A leucine near the end of a helix, flanked by an arginine and a cysteine, is the landmark of this site on the HTH-type transcriptional activator RhaS from Marinomonas spartinae. The binder is a nanobody of 118 residues. Every structure and binding effect described here comes from a model, and none is an experimental result.

The target sequence, which may be one domain of the protein: MGEGSVRVNQVPAVLTLPPVWQVSQVMSQTIMLVKRYIEENYRESINLDSLGGLVGLTRYSLAKQFRQQVGVSPYQYVCLVRIKNAQSLMKQGERPTDIASAVGFFDQSHLAKHFKRLCGVTPSQYREQFCKHV

The starting nanobody: QVQLVETGGGLVQAGGSLRLSCATSGFNVEFYIGGWYRQAPGKERELVASIAVLGTTNYADSVKGRFTISRDNAKNTISLEMNSLKPDDTAVYYCNIEDFMDPGDQNWGQGTQVTVSS

Predicted starting complex, target first:
Amino acid sequence: MGEGSVRVNQVPAVLTLPPVWQVSQVMSQTIMLVKRYIEENYRESINLDSLGGLVGLTRYSLAKQFRQQVGVSPYQYVCLVRIKNAQSLMKQGERPTDIASAVGFFDQSHLAKHFKRLCGVTPSQYREQFCKHV
Amino acid sequence: QVQLVETGGGLVQAGGSLRLSCATSGFNVEFYIGGWYRQAPGKERELVASIAVLGTTNYADSVKGRFTISRDNAKNTISLEMNSLKPDDTAVYYCNIEDFMDPGDQNWGQGTQVTVSS
Repeated sequence: MGEGSVRVNQVPAVLTLPPVWQVSQVMSQTIMLVKRYIEENYRESINLDSLGGLVGLTRYSLAKQFRQQVGVSPYQYVCLVRIKNAQSLMKQGERPTDIASAVGFFDQSHLAKHFKRLCGVTPSQYREQFCKHV
Repeated sequence: QVQLVETGGGLVQAGGSLRLSCATSGFNVEFYIGGWYRQAPGKERELVASIAVLGTTNYADSVKGRFTISRDNAKNTISLEMNSLKPDDTAVYYCNIEDFMDPGDQNWGQGTQVTVSS
């Protein structure tokens, strides 16, 4: 009998939503697998045809579904993962020139461009401000 | 498609505080550069504060230590907390988002008036 007296205002609204309402916001198994693959393999060259092949989608269908469910394109997500890991390596004391290849960018210029776009500062500024070398 | 709506402007006395909020729709704010700009009468629009996709914030020198930009991904909002307001802060404040892959592809709100009386 005690279980039937649950106070409604103690349950977060998100937890009481029916599964049907959450289906459009829930990441499909297909896109979860691709996202995880990117997170585990970002250091290597990644192309959409290979990613599509992993899950039975064309490159175009994969890109569309990934953007709809994740919020960015697969290539944008690879960039984001690479730059997040570049930040971590900088905090460990790695030089920017060594970091580019370690996280899968072609060279330091390519890393610096995306780093500035995603972080709002250059790699050198980030090291000065956040990596305790100053 | 993409829409930005600013709220929280108004009249406040010098030394006071306001919180501006930018409600965004049609995208995940988590993946965009967020910004607040202001334009006083007869002056050019200037950057006040920005927040990068990966969280680094930047401020105009004139507002450092007084203003704080933040992003709430759950509410899909960008906010500007303004403390120790001065008459020189009087302006129309605009919310802005920018795609990090396409610099210059910016979306703007309609603006909200902030007036600081002495």

Residues are numbered sequentially along each chain, not by an antibody scheme. The landmark is the target's Leu118, between Arg117 and Cys119. The site also includes a helical stretch from Gln76 to Gln87 and a loop at Gly71 and Val72. Each variant is compared with the template, meaning the best design so far, which at first is the starting nanobody.

## Variant 1: leucine at 31

The substitution p.Phe31Leu in CDR1 gives a predicted loss. In the template, the binder's Phe31 rests against the target's Val70, Gly71, Val72 and Leu80, a largely nonpolar patch. With leucine, the model cannot place the nanobody with confidence, so there are no new contacts to inspect. Leucine is hydrophobic too, which suggests that the reach or flat face of the ring matters.

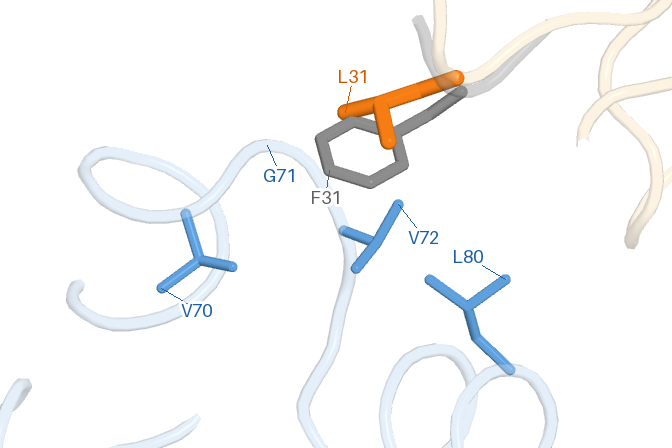
p.Phe31Leu beside target Val70, Gly71, Val72 and Leu80, with the old side chain gray, the new one orange and the target's residues blue. Each close-up shows one of several predicted models, with close polar atoms joined by dashes; the text follows the consensus of the predictions, so the two can differ.

## Variant 2: glutamine at 31

With p.Phe31Gln, the nanobody is less likely to bind, by the model. Again no reliable pose emerges. Glutamine removes the ring and offers a polar amide to the target's valines and leucine, whose side chains cannot hydrogen-bond with it. Both results fit a preference for a broad nonpolar surface, and Phe31 stays.

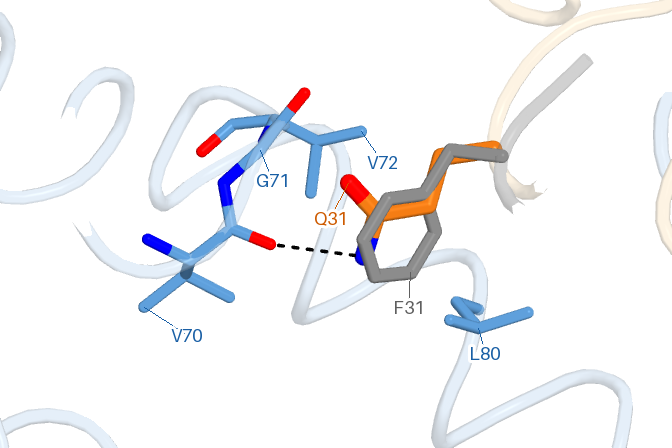
p.Phe31Gln with target Val70, Gly71, Val72 and Leu80.

## Variant 3: methionine at 33

The CDR1 substitution p.Ile33Met leaves the ranking essentially unchanged. The binder's Ile33 only grazes the target's Arg117, and methionine brushes Arg117 and Gly120 just as lightly. Elsewhere, binder Leu54 picks up a contact with target Gln87, to no evident benefit. Position 33 seems peripheral, and the template keeps isoleucine.

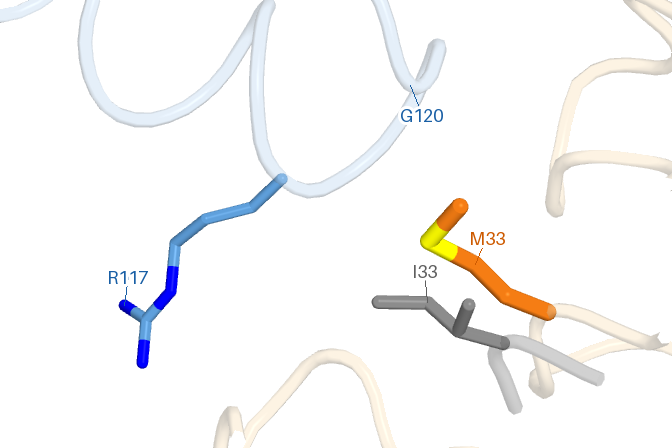
p.Ile33Met near target Arg117 and Gly120.

## Variant 4: phenylalanine at 54

Predicted affinity rises with p.Leu54Phe in CDR2. The binder's Leu54 lies against the target's Ile83, Lys84, Leu118 and Cys119, with a hydrogen bond between its backbone and that of Leu118. Phenylalanine keeps all of this and also reaches Leu80. The larger ring probably fills the space between the helices more completely, and even the lysine offers it a nonpolar stem to lie along.

CDR3 adjusts as well: binder Asp99 gains a hydrogen bond to target Gln76, Phe100 meets Leu80, and Pro103 meets Arg117. Binder Thr56 loses touch with target Phe130. This variant becomes the template.

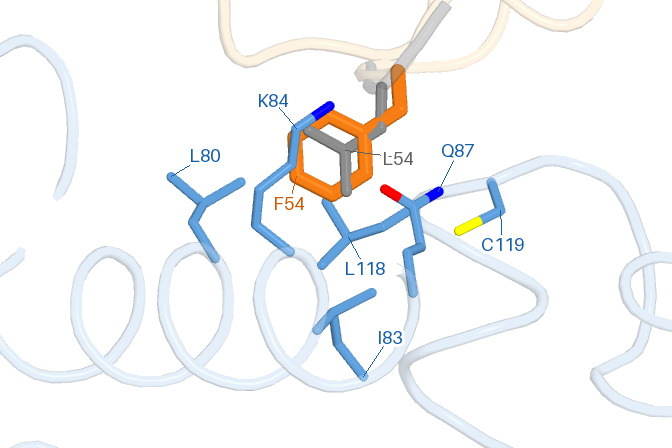
p.Leu54Phe among target Leu80, Ile83, Lys84, Gln87, Leu118 and Cys119.

## Variant 5: positions 31, 32 and 54

Combining p.Phe31His, p.Tyr32Phe and p.Phe54Ile produces a large predicted loss. The model finds no convincing placement for the binder. Histidine makes the ring at 31 smaller and more polar, phenylalanine at 32 lacks the hydroxyl with which tyrosine can bond to the target's Arg67, and isoleucine replaces the ring at 54 with a shorter, branched chain. Any of these could contribute, and none is carried forward.

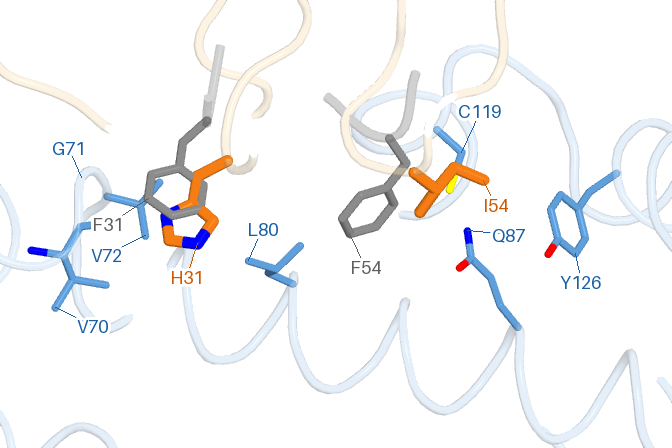
p.Phe54Ile and p.Phe31His with target Val70, Gly71, Val72, Leu80, Gln87 and Cys119.

## Variant 6: positions 33, 54 and 103

A variant carrying p.Ile33Leu, p.Phe54Asp and p.Pro103Phe ranks far worse. Its pose is too uncertain to read. Aspartate at 54 is a natural suspect, since it would put a charge among the target's Leu80, Ile83 and Leu118. However, the binder also loses the CDR3 proline that leans on target Arg117, and the effects cannot be separated. The template stands.

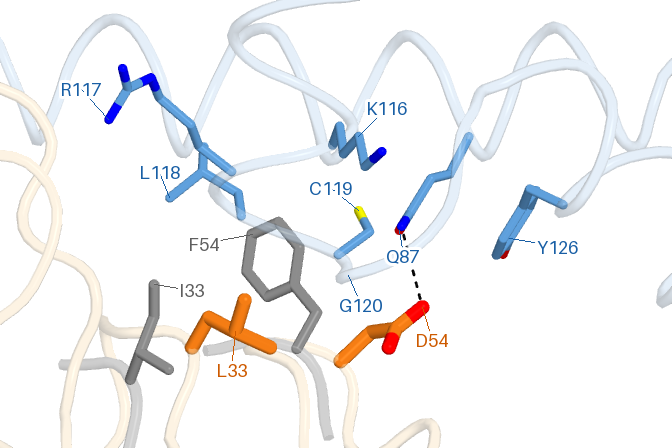
p.Phe54Asp and p.Ile33Leu near target Gln87, Arg117, Leu118, Cys119 and Gly120.

## Variant 7: methionine at 100

In CDR3, p.Phe100Met is predicted to destabilize the complex. The binder's Phe100 contacts the target's Gln76, Cys79, Leu80 and Leu118. Methionine loses Cys79 but keeps the rest, and its backbone forms a hydrogen bond to Arg117. That bond apparently does not make up for exchanging a rigid ring for a slimmer, flexible chain, so Phe100 remains.

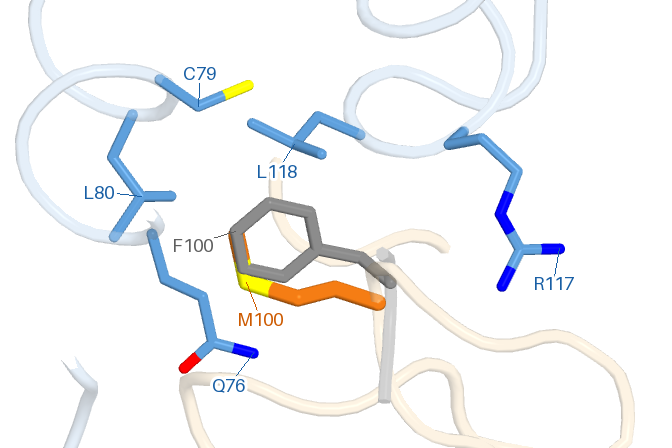
p.Phe100Met with target Gln76, Cys79, Leu80, Arg117 and Leu118.

## Variant 8: serine at 99

The ranking holds about level after p.Asp99Ser. The binder's Asp99 hydrogen-bonds to the target's Gln76, whereas serine bonds through its backbone to Arg117. One polar interaction replaces another, plausibly an even trade in this setting, and the template retains aspartate.

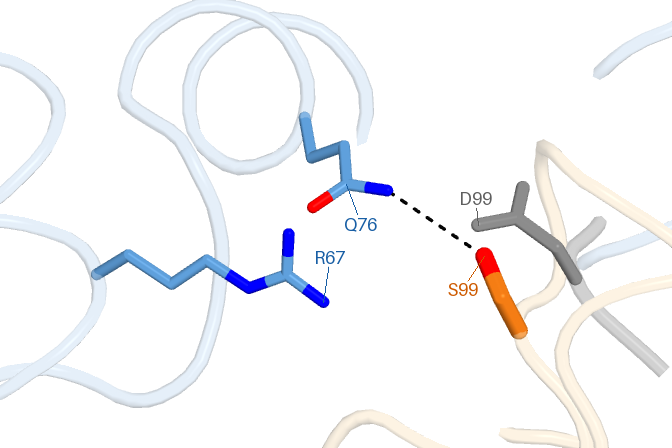
p.Asp99Ser near target Arg67 and Gln76.

## Variant 9: arginine at 54

Predicted affinity falls sharply with p.Phe54Arg. No dependable pose remains. Arginine is long enough to occupy the space, but its charged tip is probably a poor match for the target's Leu80, Ile83 and Leu118, and it would lie near the like-charged Lys84. Phe54 is kept.

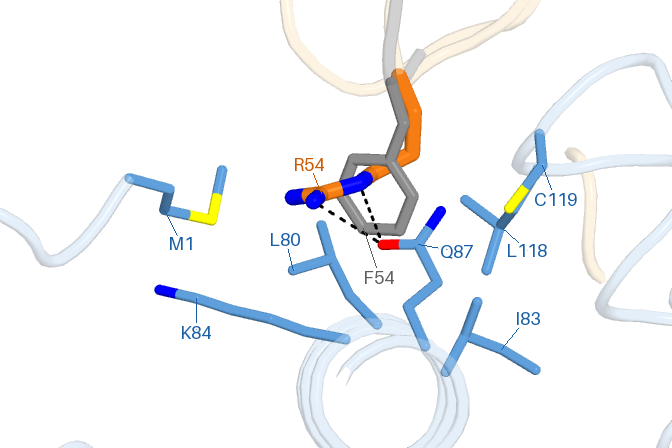
p.Phe54Arg among target Leu80, Ile83, Lys84, Gln87, Leu118 and Cys119.

## Variant 10: positions 52, 99 and 101

Together, p.Ala52Tyr, p.Asp99Ser and p.Met101Ala give a predicted gain. In CDR2, the binder's Ala52 touches only the target's Cys119, while tyrosine spreads across Leu118, Cys119 and Gly120. Glycine has no side chain, so it leaves backbone exposed for a ring to lie on. Binder Ser99 again trades the bond to target Gln76 for a backbone bond to Arg117. Alanine at 101 gives up methionine's contacts with target Tyr75 and His114 but still touches Gln76.

Binder Thr56 now also lies against target Cys119, while Phe54 loses its backbone bond to Leu118. The added tyrosine surface is an appealing explanation, but this variant cannot divide the credit. All three substitutions enter the template.

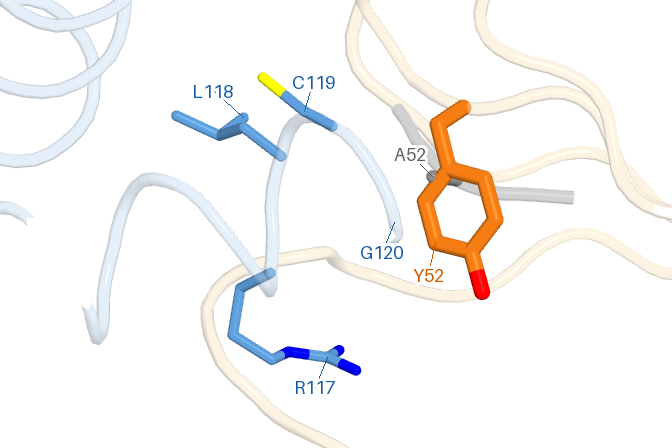
p.Ala52Tyr with target Arg117, Leu118, Cys119 and Gly120.

## Variant 11: positions 32, 54 and 104

With p.Tyr32Phe, p.Phe54Arg and p.Gly104Asp, the design ranks worse. The binder's Tyr32, which in this template bonds to the backbone of target Gly71, becomes a phenylalanine with no lasting contact. Position 104 has no stable partner before or after, and binder Pro103 comes off target Arg117.

This time Arg54 can be examined. It touches the target's Lys84, Gln87, Leu118 and Cys119 and hydrogen-bonds to Gln87 and the Leu118 backbone, but it abandons Leu80 and Ile83. That fits the idea that arginine covers the nonpolar surface poorly, though the other substitutions may share the cost. The template is unchanged.

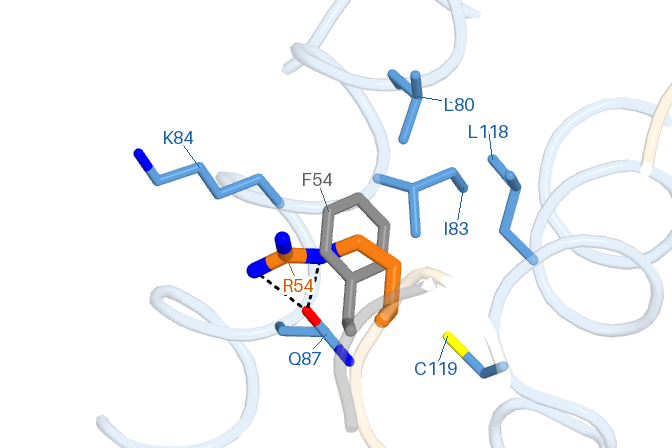
p.Phe54Arg with target Leu80, Ile83, Lys84, Gln87, Leu118 and Cys119.

## Variant 12: asparagine at 52

After p.Tyr52Asn, the binder is much less likely to bind, by the model. The ring that covers the target's Leu118, Cys119 and Gly120 is gone, and the nanobody no longer docks with confidence. Size may not be the whole reason, because earlier templates dock with alanine here. A polar amide may be unwelcome on this surface. Tyr52 stays.

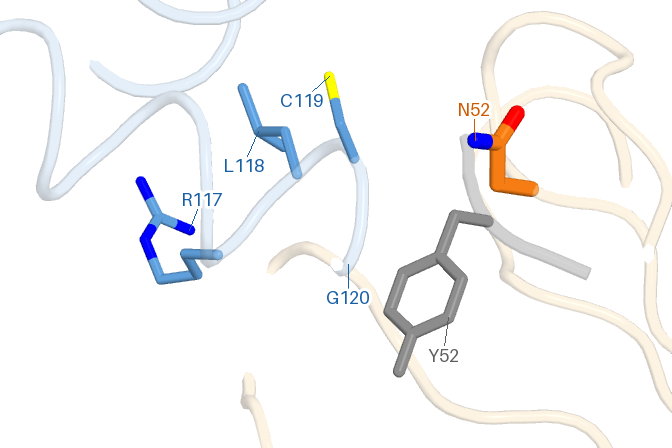
p.Tyr52Asn beside target Arg117, Leu118, Cys119 and Gly120.

## Variant 13: aspartate at 98

The CDR3 substitution p.Glu98Asp brings a large predicted loss. The binder's Glu98 forms a salt bridge with the target's Arg117. Aspartate makes no persistent contact, and binder Pro103 also loses its hold on that arginine. The charge is the same but the side chain is one methylene shorter, so the likely problem is reach. The template keeps glutamate.

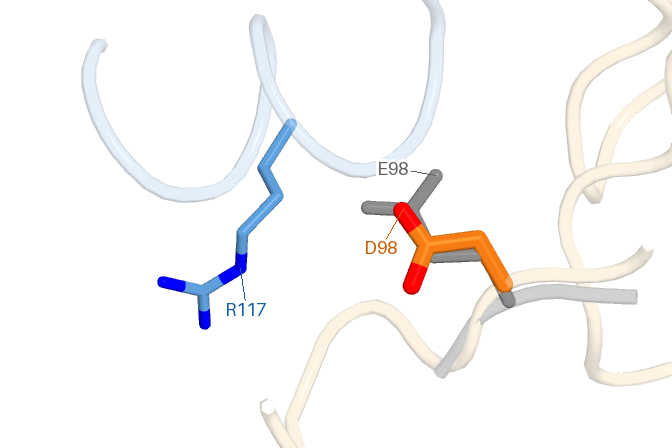
p.Glu98Asp and target Arg117.

## Variant 14: aspartate at 99

Reverting with p.Ser99Asp lowers predicted affinity. Aspartate recovers the hydrogen bond to the target's Gln76, but the backbone bond to Arg117 disappears, as does binder Pro103's contact with it. The same exchange makes little difference in variant 8, so serine's value seems to depend on its surroundings, perhaps on Tyr52 or Ala101. Ser99 is retained.

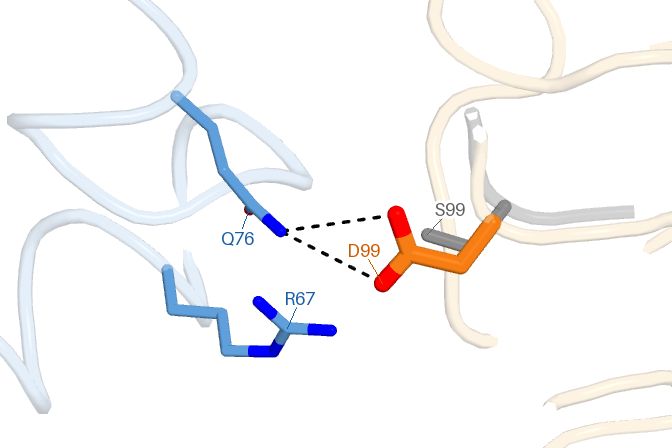
p.Ser99Asp near target Arg67 and Gln76.

## Variant 15: proline at 53

In CDR2, p.Val53Pro is predicted to stabilize the complex. The binder's Val53 touches the target's Leu80 and Leu118 and shares a backbone hydrogen bond with Leu118. Proline, which has no backbone NH, keeps only the packing against Leu118. Next door, binder Phe54 regains its own backbone bond to Leu118, while Tyr52 loses contact with that residue.

These contacts alone do not explain the gain. Proline restricts the backbone and may hold the loop in a shape that suits Phe54. This variant becomes the template.

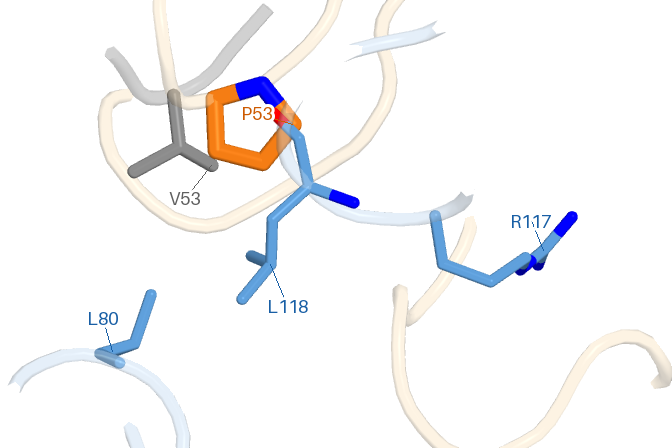
p.Val53Pro with target Leu80, Arg117 and Leu118.

## Variant 16: asparagine at 52, beside proline

On the new template, p.Tyr52Asn ranks far worse. The binder's Tyr52 now lies over the target's Arg117, Cys119 and Gly120, and asparagine once more leaves the model without a trustworthy pose. The neighboring proline evidently does not make up for the change, so tyrosine remains.

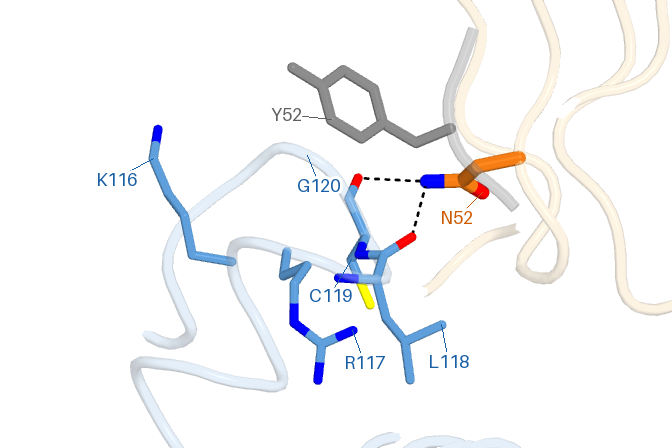
p.Tyr52Asn near target Lys116, Arg117, Leu118, Cys119 and Gly120.

## Variant 17: glutamate at 52

The substitution p.Tyr52Glu is predicted to destabilize the complex severely. Although a carboxylate might seem to suit the target's nearby Lys116 and Arg117, no well-defined pose results. As with asparagine, a polar group is probably a poor replacement for a ring lying over Cys119 and Gly120. The template keeps Tyr52.

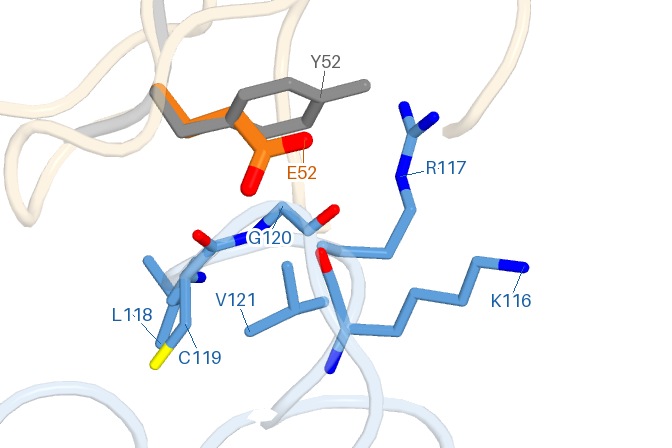
p.Tyr52Glu, with the variant laid onto the earlier design's pose, near target Lys116, Arg117, Cys119 and Gly120.

## Variant 18: positions 52, 54 and 58

Predicted affinity drops steeply with p.Tyr52Ala, p.Phe54Leu and p.Asn58Lys. The binder's Ala52 keeps the target's Cys119 but loses Arg117 and Gly120. Leucine at 54 loses Cys119, retains the other contacts and adds a backbone hydrogen bond to Gln87. Where binder Asn58 only skims target Gly120, lysine bonds to its backbone but brings a positive charge close to Lys116.

Binder Phe100 also slips off target Leu80, while Thr56 regains Phe130. Reduced aromatic packing and charge repulsion could both contribute, and the variant is set aside.

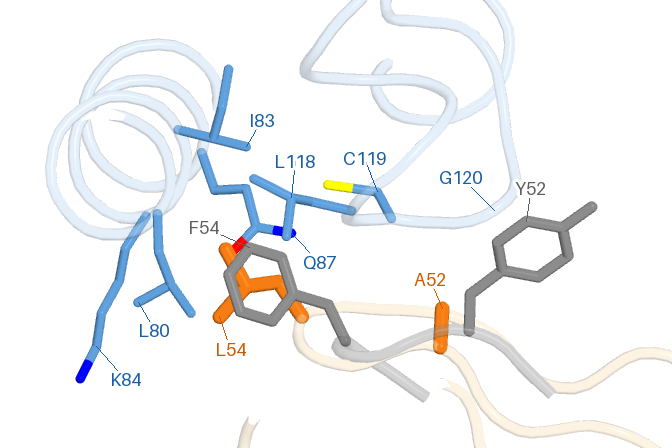
p.Phe54Leu and p.Tyr52Ala with target Leu80, Ile83, Lys84, Gln87, Leu118, Cys119 and Gly120.

## The resulting design

The best design overall is variant 15, which carries p.Ala52Tyr, p.Val53Pro, p.Leu54Phe, p.Asp99Ser and p.Met101Ala. It ranks far better than the starting nanobody, although the model is only moderately confident of its interface.

Its sequence: QVQLVETGGGLVQAGGSLRLSCATSGFNVEFYIGGWYRQAPGKERELVASIYPFGTTNYADSVKGRFTISRDNAKNTISLEMNSLKPDDTAVYYCNIESFADPGDQNWGQGTQVTVSS

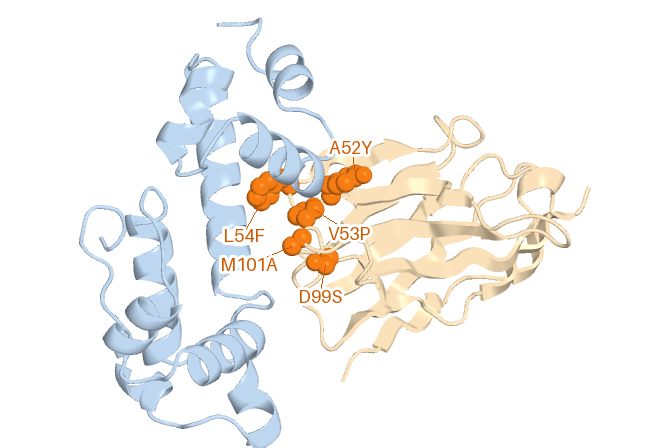
The whole final complex, with the target pale blue, the binder pale orange and the side chains that differ from the start shown as orange spheres.

## What the predictions favor

The predictions favor aromatic side chains at four binder positions. Phe54 sits among the target's Leu80, Ile83, Lys84, Leu118 and Cys119, and Phe100 covers Gln76, Cys79, Leu80, Arg117 and Leu118. Phe31 lies on Val70, Val72 and Leu80, while Tyr52 spans Arg117, Cys119 and Gly120. Proline is preferred to valine at 53, possibly because it shapes CDR2.

Polar recognition centers on the target's Arg117, which in the model calls for the full length of binder Glu98 for a salt bridge. In the later setting, serine is preferred to aspartate at 99, where the backbone bonds to the same arginine. The binder's Asn28, Tyr32 and Thr56 add hydrogen bonds to target Val70, Arg67 and Cys119, respectively, but none is tested alone. Position 33 accepts isoleucine or methionine about equally.

By these predictions, the things to avoid are slimmer side chains in place of the rings, polar or charged groups at 31, 52 and 54, and a shorter acid at 98. A positive charge near the target's Lys116 is also suspect, though it is seen only alongside other substitutions.